# Reshaping a nanobody against a P-II nitrogen regulator

The target was a P-II family nitrogen regulator from the Bacteroidota/Chlorobiota group.

Target sequence: MKEIKAFIRPNKVYDIVDKLKDAGFENITVSEAEGIGKFQDEKAFVSLMYSFTDSKIAKLEMVVKKKDVDSIVHIISEHGKTHEPGDGIIYVSDVERAYRVKTGLKNGF

Starting nanobody, numbered sequentially along the chain: QVQLQESGGGLVQAGGSLRLSCAASGTVFNILMMGWYRQAPGKERELVASIFSSGLIAYADSVKGRFTISRDNAKNTVYLQMNSLKPEDTAVYYCAVLKYRSSSSRTLDRYWGQGTQVTVSS

This is the structural model for those sequences.
């Protein structure tokens, strides 16, 4: 299982969610945040940071099958981009373990 | 199970104002976001304005400074105050809602209204 964590423009949330649902991905956690800070290495990541043209951002979180990661990243990128700095970033990470809160049991998917 | 009722559209001269309303009824708990989209003939729909349950507001660049979104949480109603209207604002305006299915679900459901026509004459 993979976790996808996407930091995107708030005005792109509906369109991204709409396209994810059309593709059959319905379980999405959305939260709002303010981005504060600067790159430690401004030259290396200026074009890739979601950092500094708008301090307000949205975060999308999903836990998905490895096989679905590329299609989900594609949908988020295509419907979240404006071709301007600050479009955001998508992190993909391994989910080592997952437990249901109700039961405390592993692998309850 | 959410019904959306838009109102406030109509014909207005350029430079005029309109106020749109959208009332949400039914299972209106766990609303994440309410907002307005518009679609002109032959164009893709586009975001106009949105307001999140946190109070975070987002606008399209084309309406910033002219349009104001607000929400009455007690009535589950979102408003769009549209000032300094231009012929380019002519479109069908749709209310849009994102809602979690329940307090224990991460399933997001999307809802659209039937739309209200806004026509700005020069």
């Amino acid at each position: 299982m993979k976790e996808i964590k996407a930091f995107i423009r708030p005005n792109k949330v509906y369109d991204i969610v709409d396209k994810l649902k059309d593709a059959g991905f319905e379980n999405i956690t959305v939260s709002e945040a303010e981005g504060i800070g600067k790159f430690q290495d401004e030259k290396a990541f200026v074009s890739l940071m979601y950092s500094f043209t708008d301090s307000k951002i949205a975060k999308l979180e999903m836990v998905v099958k490895k096989k679905d990661v590329d299609s989900i990243v594609h949908i988020i990128s295509e419907h979240g981009k404006t071709h301007e700095p600050g479009d955001g970033i998508i992190y993909v990470s391994d989910v080592e373990r997952a437990y249901r809160v109700k039961t405390g049991l592993k692998n309850g998917f | 199970q959410v019904q959306l009722q838009e109102s406030g559209g109509g014909l207005v001269q350029a430079g005029g104002s309109l106020r749109l309303s959208c009332a949400a009824s039914g299972t209106v708990f766990n609303i994440l976001m309410m907002g307005w989209y518009r679609q002109a003939p032959g164009k893709e729909r586009e975001l106009v304005a949105s307001i999140f349950s946190s109070g975070l507001i987002a606008y399209a660049d084309s309406v910033k400074g002219r349009f104001t979104i607000s929400r009455d949480n007690a009535k589950n109603t979102v408003y769009l105050q549209m000032n300094s209207l231009k012929p380019e604002d002519t479109a069908v305006y749709y209310c849009a809602v994102l809602k979690y299915r329940s307090s224990s679900s991460r399933t997001l459901d999307r809802y659209w209204g039937q739309g209200t026509q806004v026509t700005v004459s020069s």

Every structure and verdict here came from computation, and no affinity was measured.

## Leucine 56 to threonine, leucine 98 to phenylalanine, tyrosine 100 to histidine, aspartate 109 to leucine

Predicted affinity was lower for this variant. In the parent sequence, CDR2's Leu56 lay against target Pro10, Glu32 and Lys56. In CDR3, Leu98 touched target Tyr14 and Val17, Tyr100 hydrogen-bonded to a target strand's backbone, and Asp109 paired with target Lys21. The variant could not be placed reliably, so we could not single out a mutation.

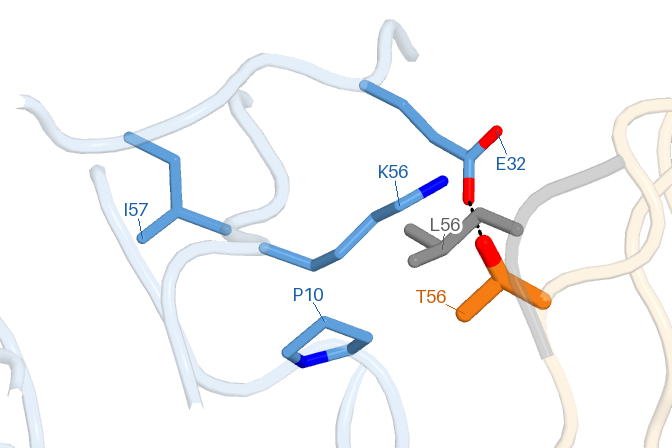
Leucine 56 to threonine near target Pro10, Glu32 and Lys56, with the old side chain gray, the new one orange and target residues blue. Each close-up shows one of several predicted models, with close polar atoms joined by dashes; a bond that most other predictions lack is treated as absent in the text.

## Phenylalanine 52 to valine, alanine 96 to valine

This pair came out far behind in the prediction. CDR2's Phe52 had covered target Pro10, Val13 and Glu32, while CDR3's Ala96 met target Tyr14. A short, branched valine may have covered the first patch poorly, although the new binding geometry was uncertain.

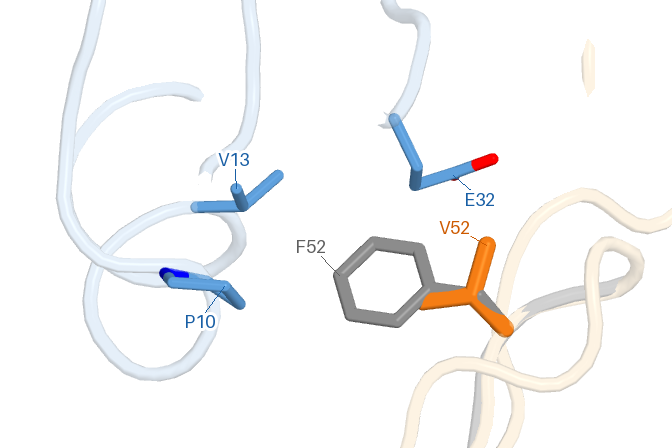
Phenylalanine 52 to valine, overlaid on the parent's pose, near target Pro10, Val13 and Glu32.

## Arginine 101 to serine, arginine 110 to serine

These CDR3 mutations were expected to hurt. Arg101 had formed a salt bridge with target Glu26, though close to the positive target Lys21. Arg110 had bridged to Asp18 and Asp22 on the target's helix. No dependable pose emerged, but serine has neither the charge nor the reach for those pairings.

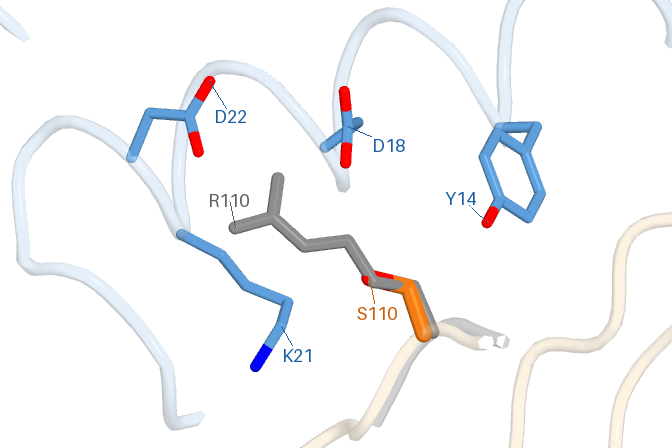
Arginine 110 to serine near target Tyr14, Asp18, Lys21 and Asp22.

## Alanine 96 to valine, valine 97 to tyrosine

The prediction hardly moved, and the parent sequence stayed. At the base of CDR3, Val96 met target Tyr14 as alanine had, and position 97 only grazed it either way. That tolerance suggests position 52 was behind the earlier double-valine loss.

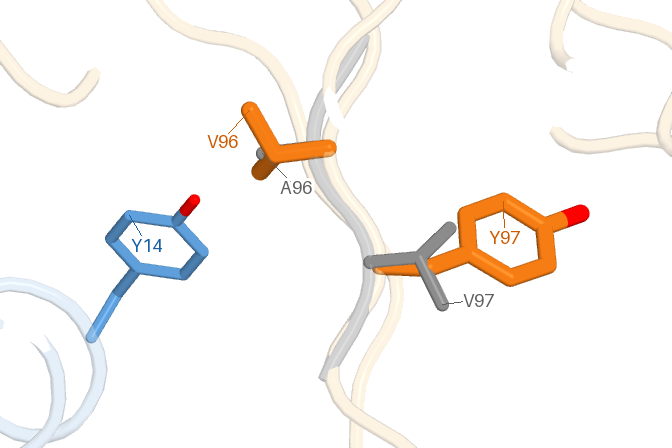
Alanine 96 to valine and valine 97 to tyrosine near target Tyr14.

## Methionine 33 to tryptophan, leucine 98 to phenylalanine, tyrosine 100 to methionine, leucine 108 to asparagine

Here predicted affinity was much lower, with no trustworthy pose. CDR1's Met33 and CDR3's Leu98 had both touched target Tyr14, where larger rings may have been crowded. Methionine could not replace Tyr100's hydrogen-bonding hydroxyl, and asparagine put a polar group where CDR3's Leu108 had met the greasy target Val17 and Ile28.

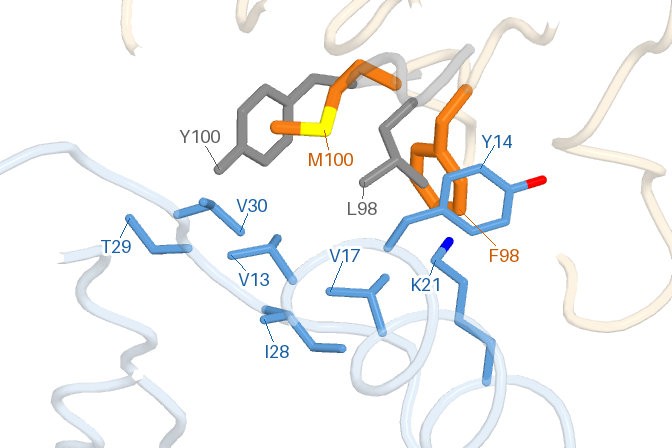
Leucine 98 to phenylalanine and tyrosine 100 to methionine near target Tyr14, Val17, Ile28 and Val30.

## Phenylalanine 52 to leucine, arginine 101 to lysine

Both mutations were conservative, yet the variant was inferior by the score. Binder Leu52 did not consistently reach the patch around target Pro10, and Lys101 did not keep the bridge to target Glu26. Preserving hydrophobicity and charge was apparently not enough in this setting.

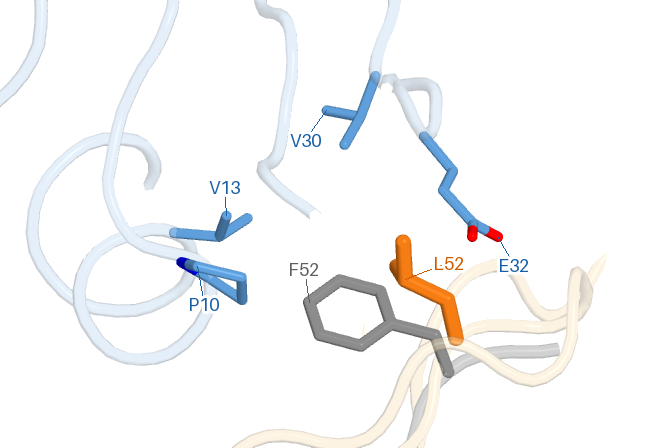
Phenylalanine 52 to leucine near target Pro10, Val13 and Glu32.

## Tyrosine 59 to lysine, leucine 108 to isoleucine, arginine 110 to tyrosine, tyrosine 111 to valine

Together these were predicted to weaken binding greatly. CDR2's Tyr59 and CDR3's Tyr111 had only brushed the target, whereas Leu108 and Arg110 were closely engaged. With the pose unresolved, we could only suspect those two, especially the loss of arginine's charge.

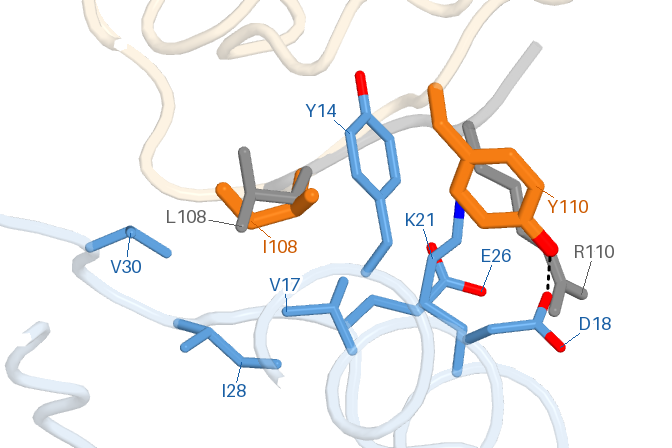
Leucine 108 to isoleucine and arginine 110 to tyrosine near target Val17, Asp18, Lys21 and Ile28.

## Phenylalanine 52 to isoleucine, valine 97 to isoleucine

This variant fell far behind in the prediction and could not be positioned with confidence. Binder position 97 had already accepted tyrosine, so suspicion fell on Ile52. Like valine, it branches near the backbone, which may fit poorly against target Pro10.

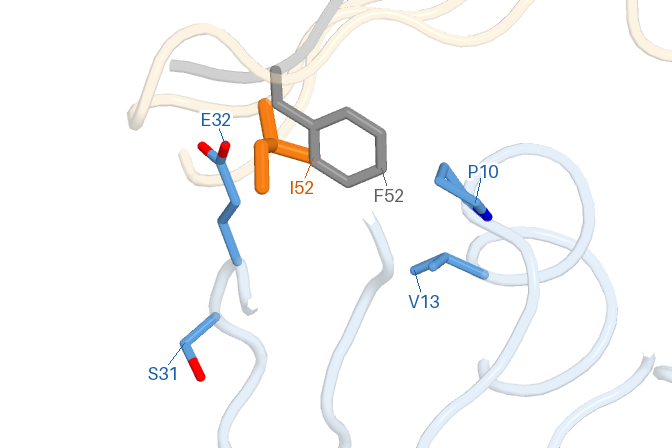
Phenylalanine 52 to isoleucine near target Pro10, Val13 and Glu32.

## Phenylalanine 52 to aspartate, leucine 98 to valine, tyrosine 100 to asparagine, arginine 110 to aspartate

The set was expected to hurt badly. No reliable pose resulted, but consider the charges. In the parent's arrangement, binder Asp52 would face target Glu32, and Asp110 would face target Asp18 and Asp22, inviting repulsion. Positions 98 and 100 also lost reach.

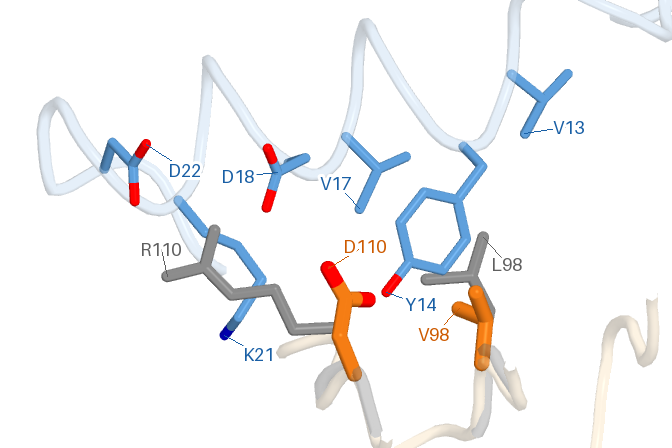
Arginine 110 to aspartate and leucine 98 to valine, overlaid on the parent's pose, near target Tyr14, Val17, Asp18 and Asp22.

## Methionine 33 to phenylalanine, serine 54 to glycine

Predicted affinity was higher, and this variant became the parent sequence. Binder Phe33 kept methionine's contact with target Tyr14, now ring against ring. In CDR2, Ser54's hydrogen bond to target Glu32 gave way to backbone bonds from Gly54 and Leu56. Glycine's flexibility may have let the loop cradle that carboxylate, though either mutation could explain the gain.

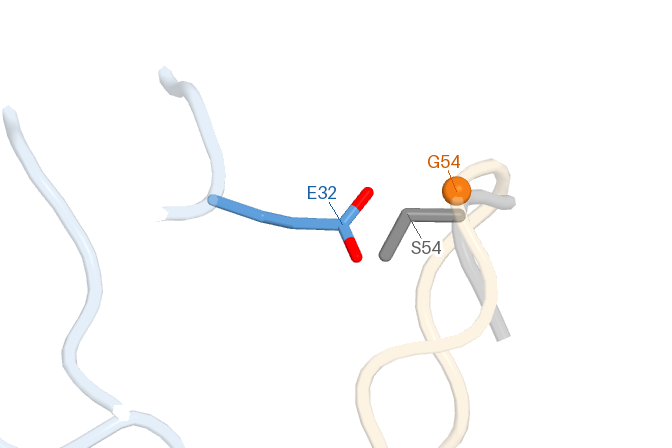
Serine 54 to glycine near target Glu32.

## Leucine 32 to tyrosine, threonine 107 to asparagine

By the score, this pair was inferior. CDR1's Tyr32 extended leucine's contact with target Val30 to Ser31 and the Glu32 backbone. In CDR3, however, Asn107 bonded to target Lys21 instead of Asn27. The binder lost its salt bridges to target Glu26 and Lys21 and a backbone bond to Glu26, which probably outweighed the added contact.

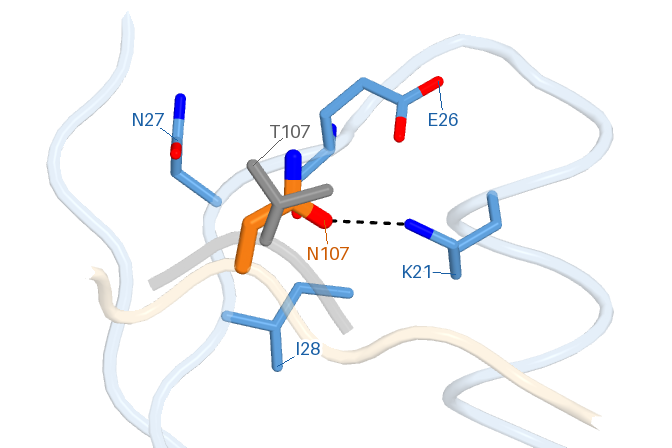
Threonine 107 to asparagine near target Lys21, Glu26 and Asn27.

## Leucine 32 to tyrosine, phenylalanine 52 to leucine, leucine 56 to serine, leucine 108 to valine

This combination was predicted to strengthen binding, and all four mutations entered the parent sequence. Binder Tyr32 now reached target Val13, which the smaller Leu52 gave up, while Ser56 made only slight contact. Val108 touched target Val17 and Val30, and its backbone partner shifted from target Glu26 to Ile28. Binder Phe33 and Leu98 also gained Val13, although Arg101's salt bridge disappeared.

Notice that Tyr32 and Leu52 had each appeared in a losing variant. Here, a larger side chain may have complemented a smaller one.

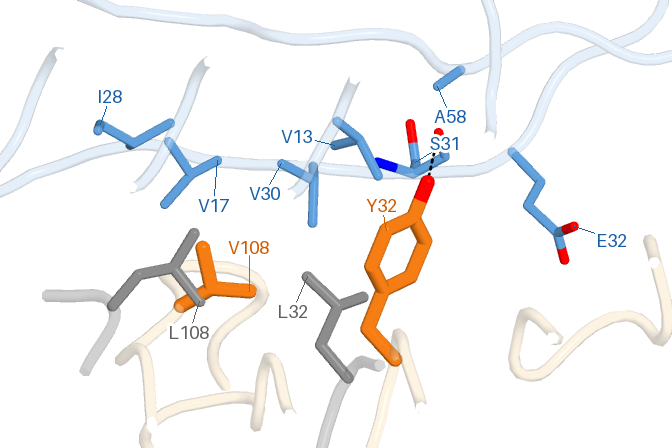
Leucine 108 to valine and leucine 32 to tyrosine near target Val13, Val17, Ile28 and Val30.

## Tyrosine 32 to phenylalanine, arginine 110 to tyrosine

Predicted affinity was far lower. Binder Phe32 lost tyrosine's hydrogen bond to the target Ser31 backbone and, along with Phe33, its contact with target Val13. Tyr110 still lay against target Tyr14 and Lys21 but could not form arginine's salt bridges. Framework Arg45 also lost its bridges to target Asp15 and Asp18, suggesting a looser grip on the helix.

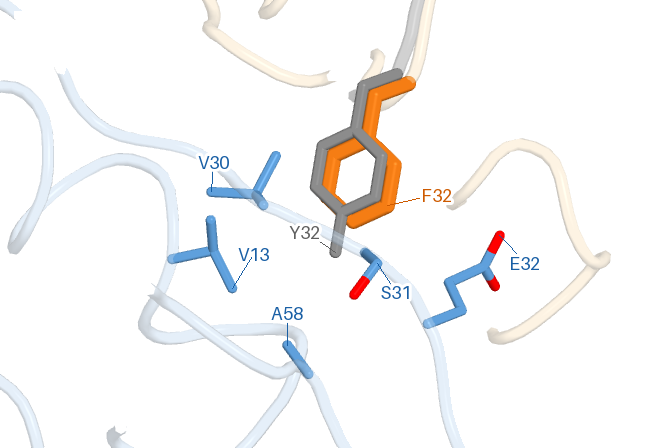
Tyrosine 32 to phenylalanine near target Val13, Val30, Ser31 and Glu32.

## Leucine 52 to phenylalanine, valine 108 to leucine

Restoring these starting residues was expected to hurt considerably. The parent's Leu52 had fitted against target Pro10, and Val108 against target Val17 and Val30. The variant had no convincing pose, and the larger side chains may no longer have fitted alongside binder Tyr32.

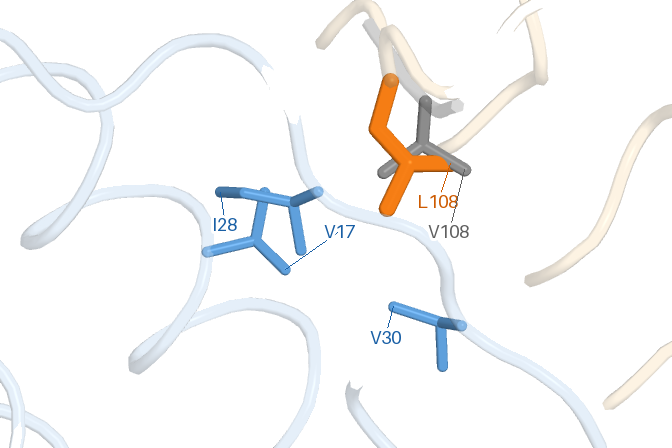
Valine 108 to leucine near target Val17, Ile28 and Val30.

## Tyrosine 32 to phenylalanine, alanine 58 to aspartate

This variant came out ahead in the prediction and became the parent sequence. Binder Phe32 gave up the hydrogen bond but kept its packing, including on target Val13. CDR2's Asp58 touched target Asn11, as alanine had. These contacts did not explain the gain, but Phe32's acceptance pointed to Tyr110 as the likelier cause of the earlier drop.

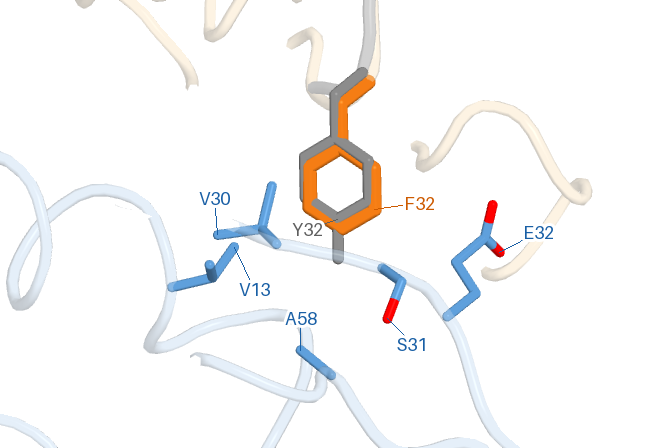
Tyrosine 32 to phenylalanine near target Val13, Val30, Ser31 and Glu32.

## Leucine 52 to glycine, arginine 110 to proline

The result was far inferior by the score. Lacking a side chain, binder Gly52 no longer held target Pro10 and Glu32. Pro110 touched the target's helix but offered no charge for Asp18 or Asp22. Both CDR1 phenylalanines lost target Val13, suggesting that the disturbance spread.

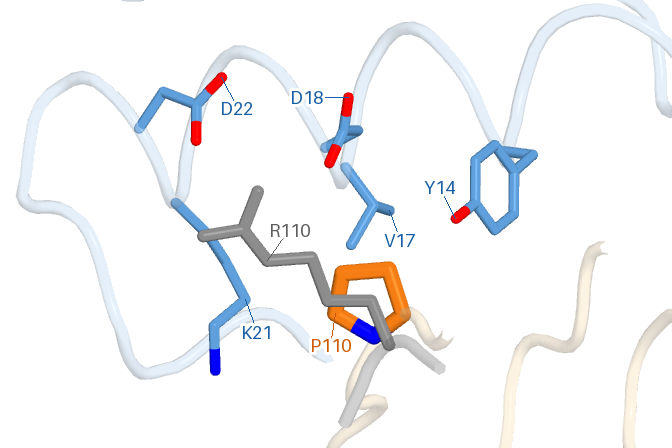
Arginine 110 to proline near target Tyr14, Val17, Asp18, Lys21 and Asp22.

## Valine 108 to leucine, arginine 110 to serine

These mutations were predicted to weaken binding sharply. Binder Leu108 gained packing on target Ile28 but lost valine's backbone bond to it. Ser110 hydrogen-bonded to target Asp18, with arginine's salt bridges gone. Some polar contacts returned, including binder Arg101's bridge to target Glu26, but apparently did not compensate.

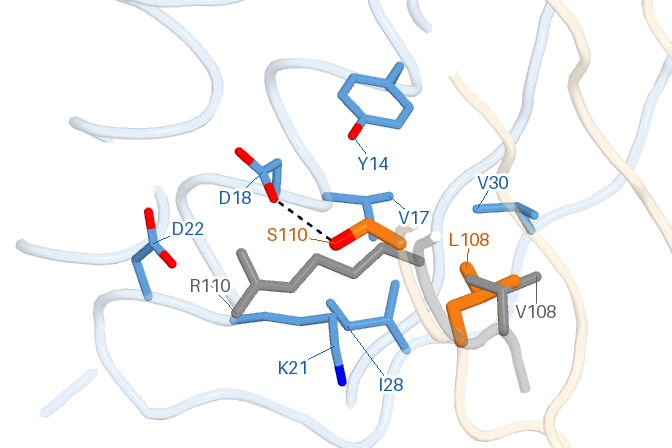
Valine 108 to leucine and arginine 110 to serine near target Val17, Asp18, Asp22 and Ile28.

## What this target wants from a binder

The best design carried Phe32, Phe33, Leu52, Gly54, Ser56, Asp58 and Val108. Its interface was confidently modelled, and it finished far ahead of the start in the prediction.

Final sequence: QVQLQESGGGLVQAGGSLRLSCAASGTVFNIFFMGWYRQAPGKERELVASILSGGSIDYADSVKGRFTISRDNAKNTVYLQMNSLKPEDTAVYYCAVLKYRSSSSRTVDRYWGQGTQVTVSS

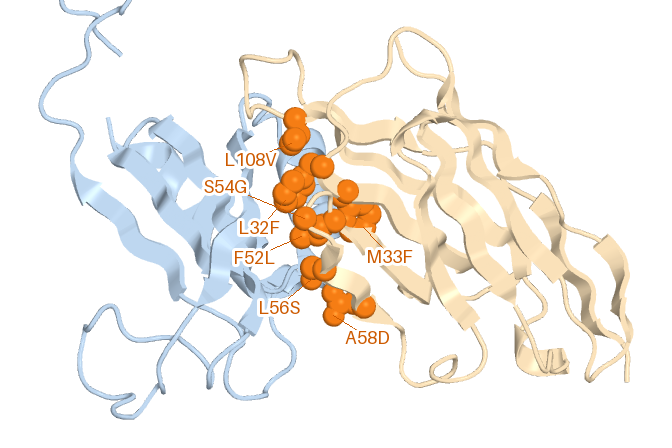
The final complex, with the target pale blue, the binder pale orange and side chains that differ from the start as orange spheres.

The predictions favored hydrophobic cover over target Val13, Tyr14, Val17 and Val30, supplied by aromatic rings at binder positions 32 and 33, leucine at 98 and valine at 108. Sizes seemed to work as a set, with Leu52 and Val108 coming out ahead alongside an aromatic residue at 32.

They also favored polar partners around that patch: binder Arg110 and Arg45 for the target helix's aspartates, Asp109 for target Lys21, Ser53 and the Gly54 backbone for target Glu32, and Tyr100 and the CDR3 backbone for the target strand at Ile28 and Val30.

Above all, they argued against replacing Arg110. Every variant that did so fell behind, although each carried other mutations too. With the same caveat, they disfavored valine, isoleucine, aspartate or glycine at binder position 52, and asparagine at 107 or 108.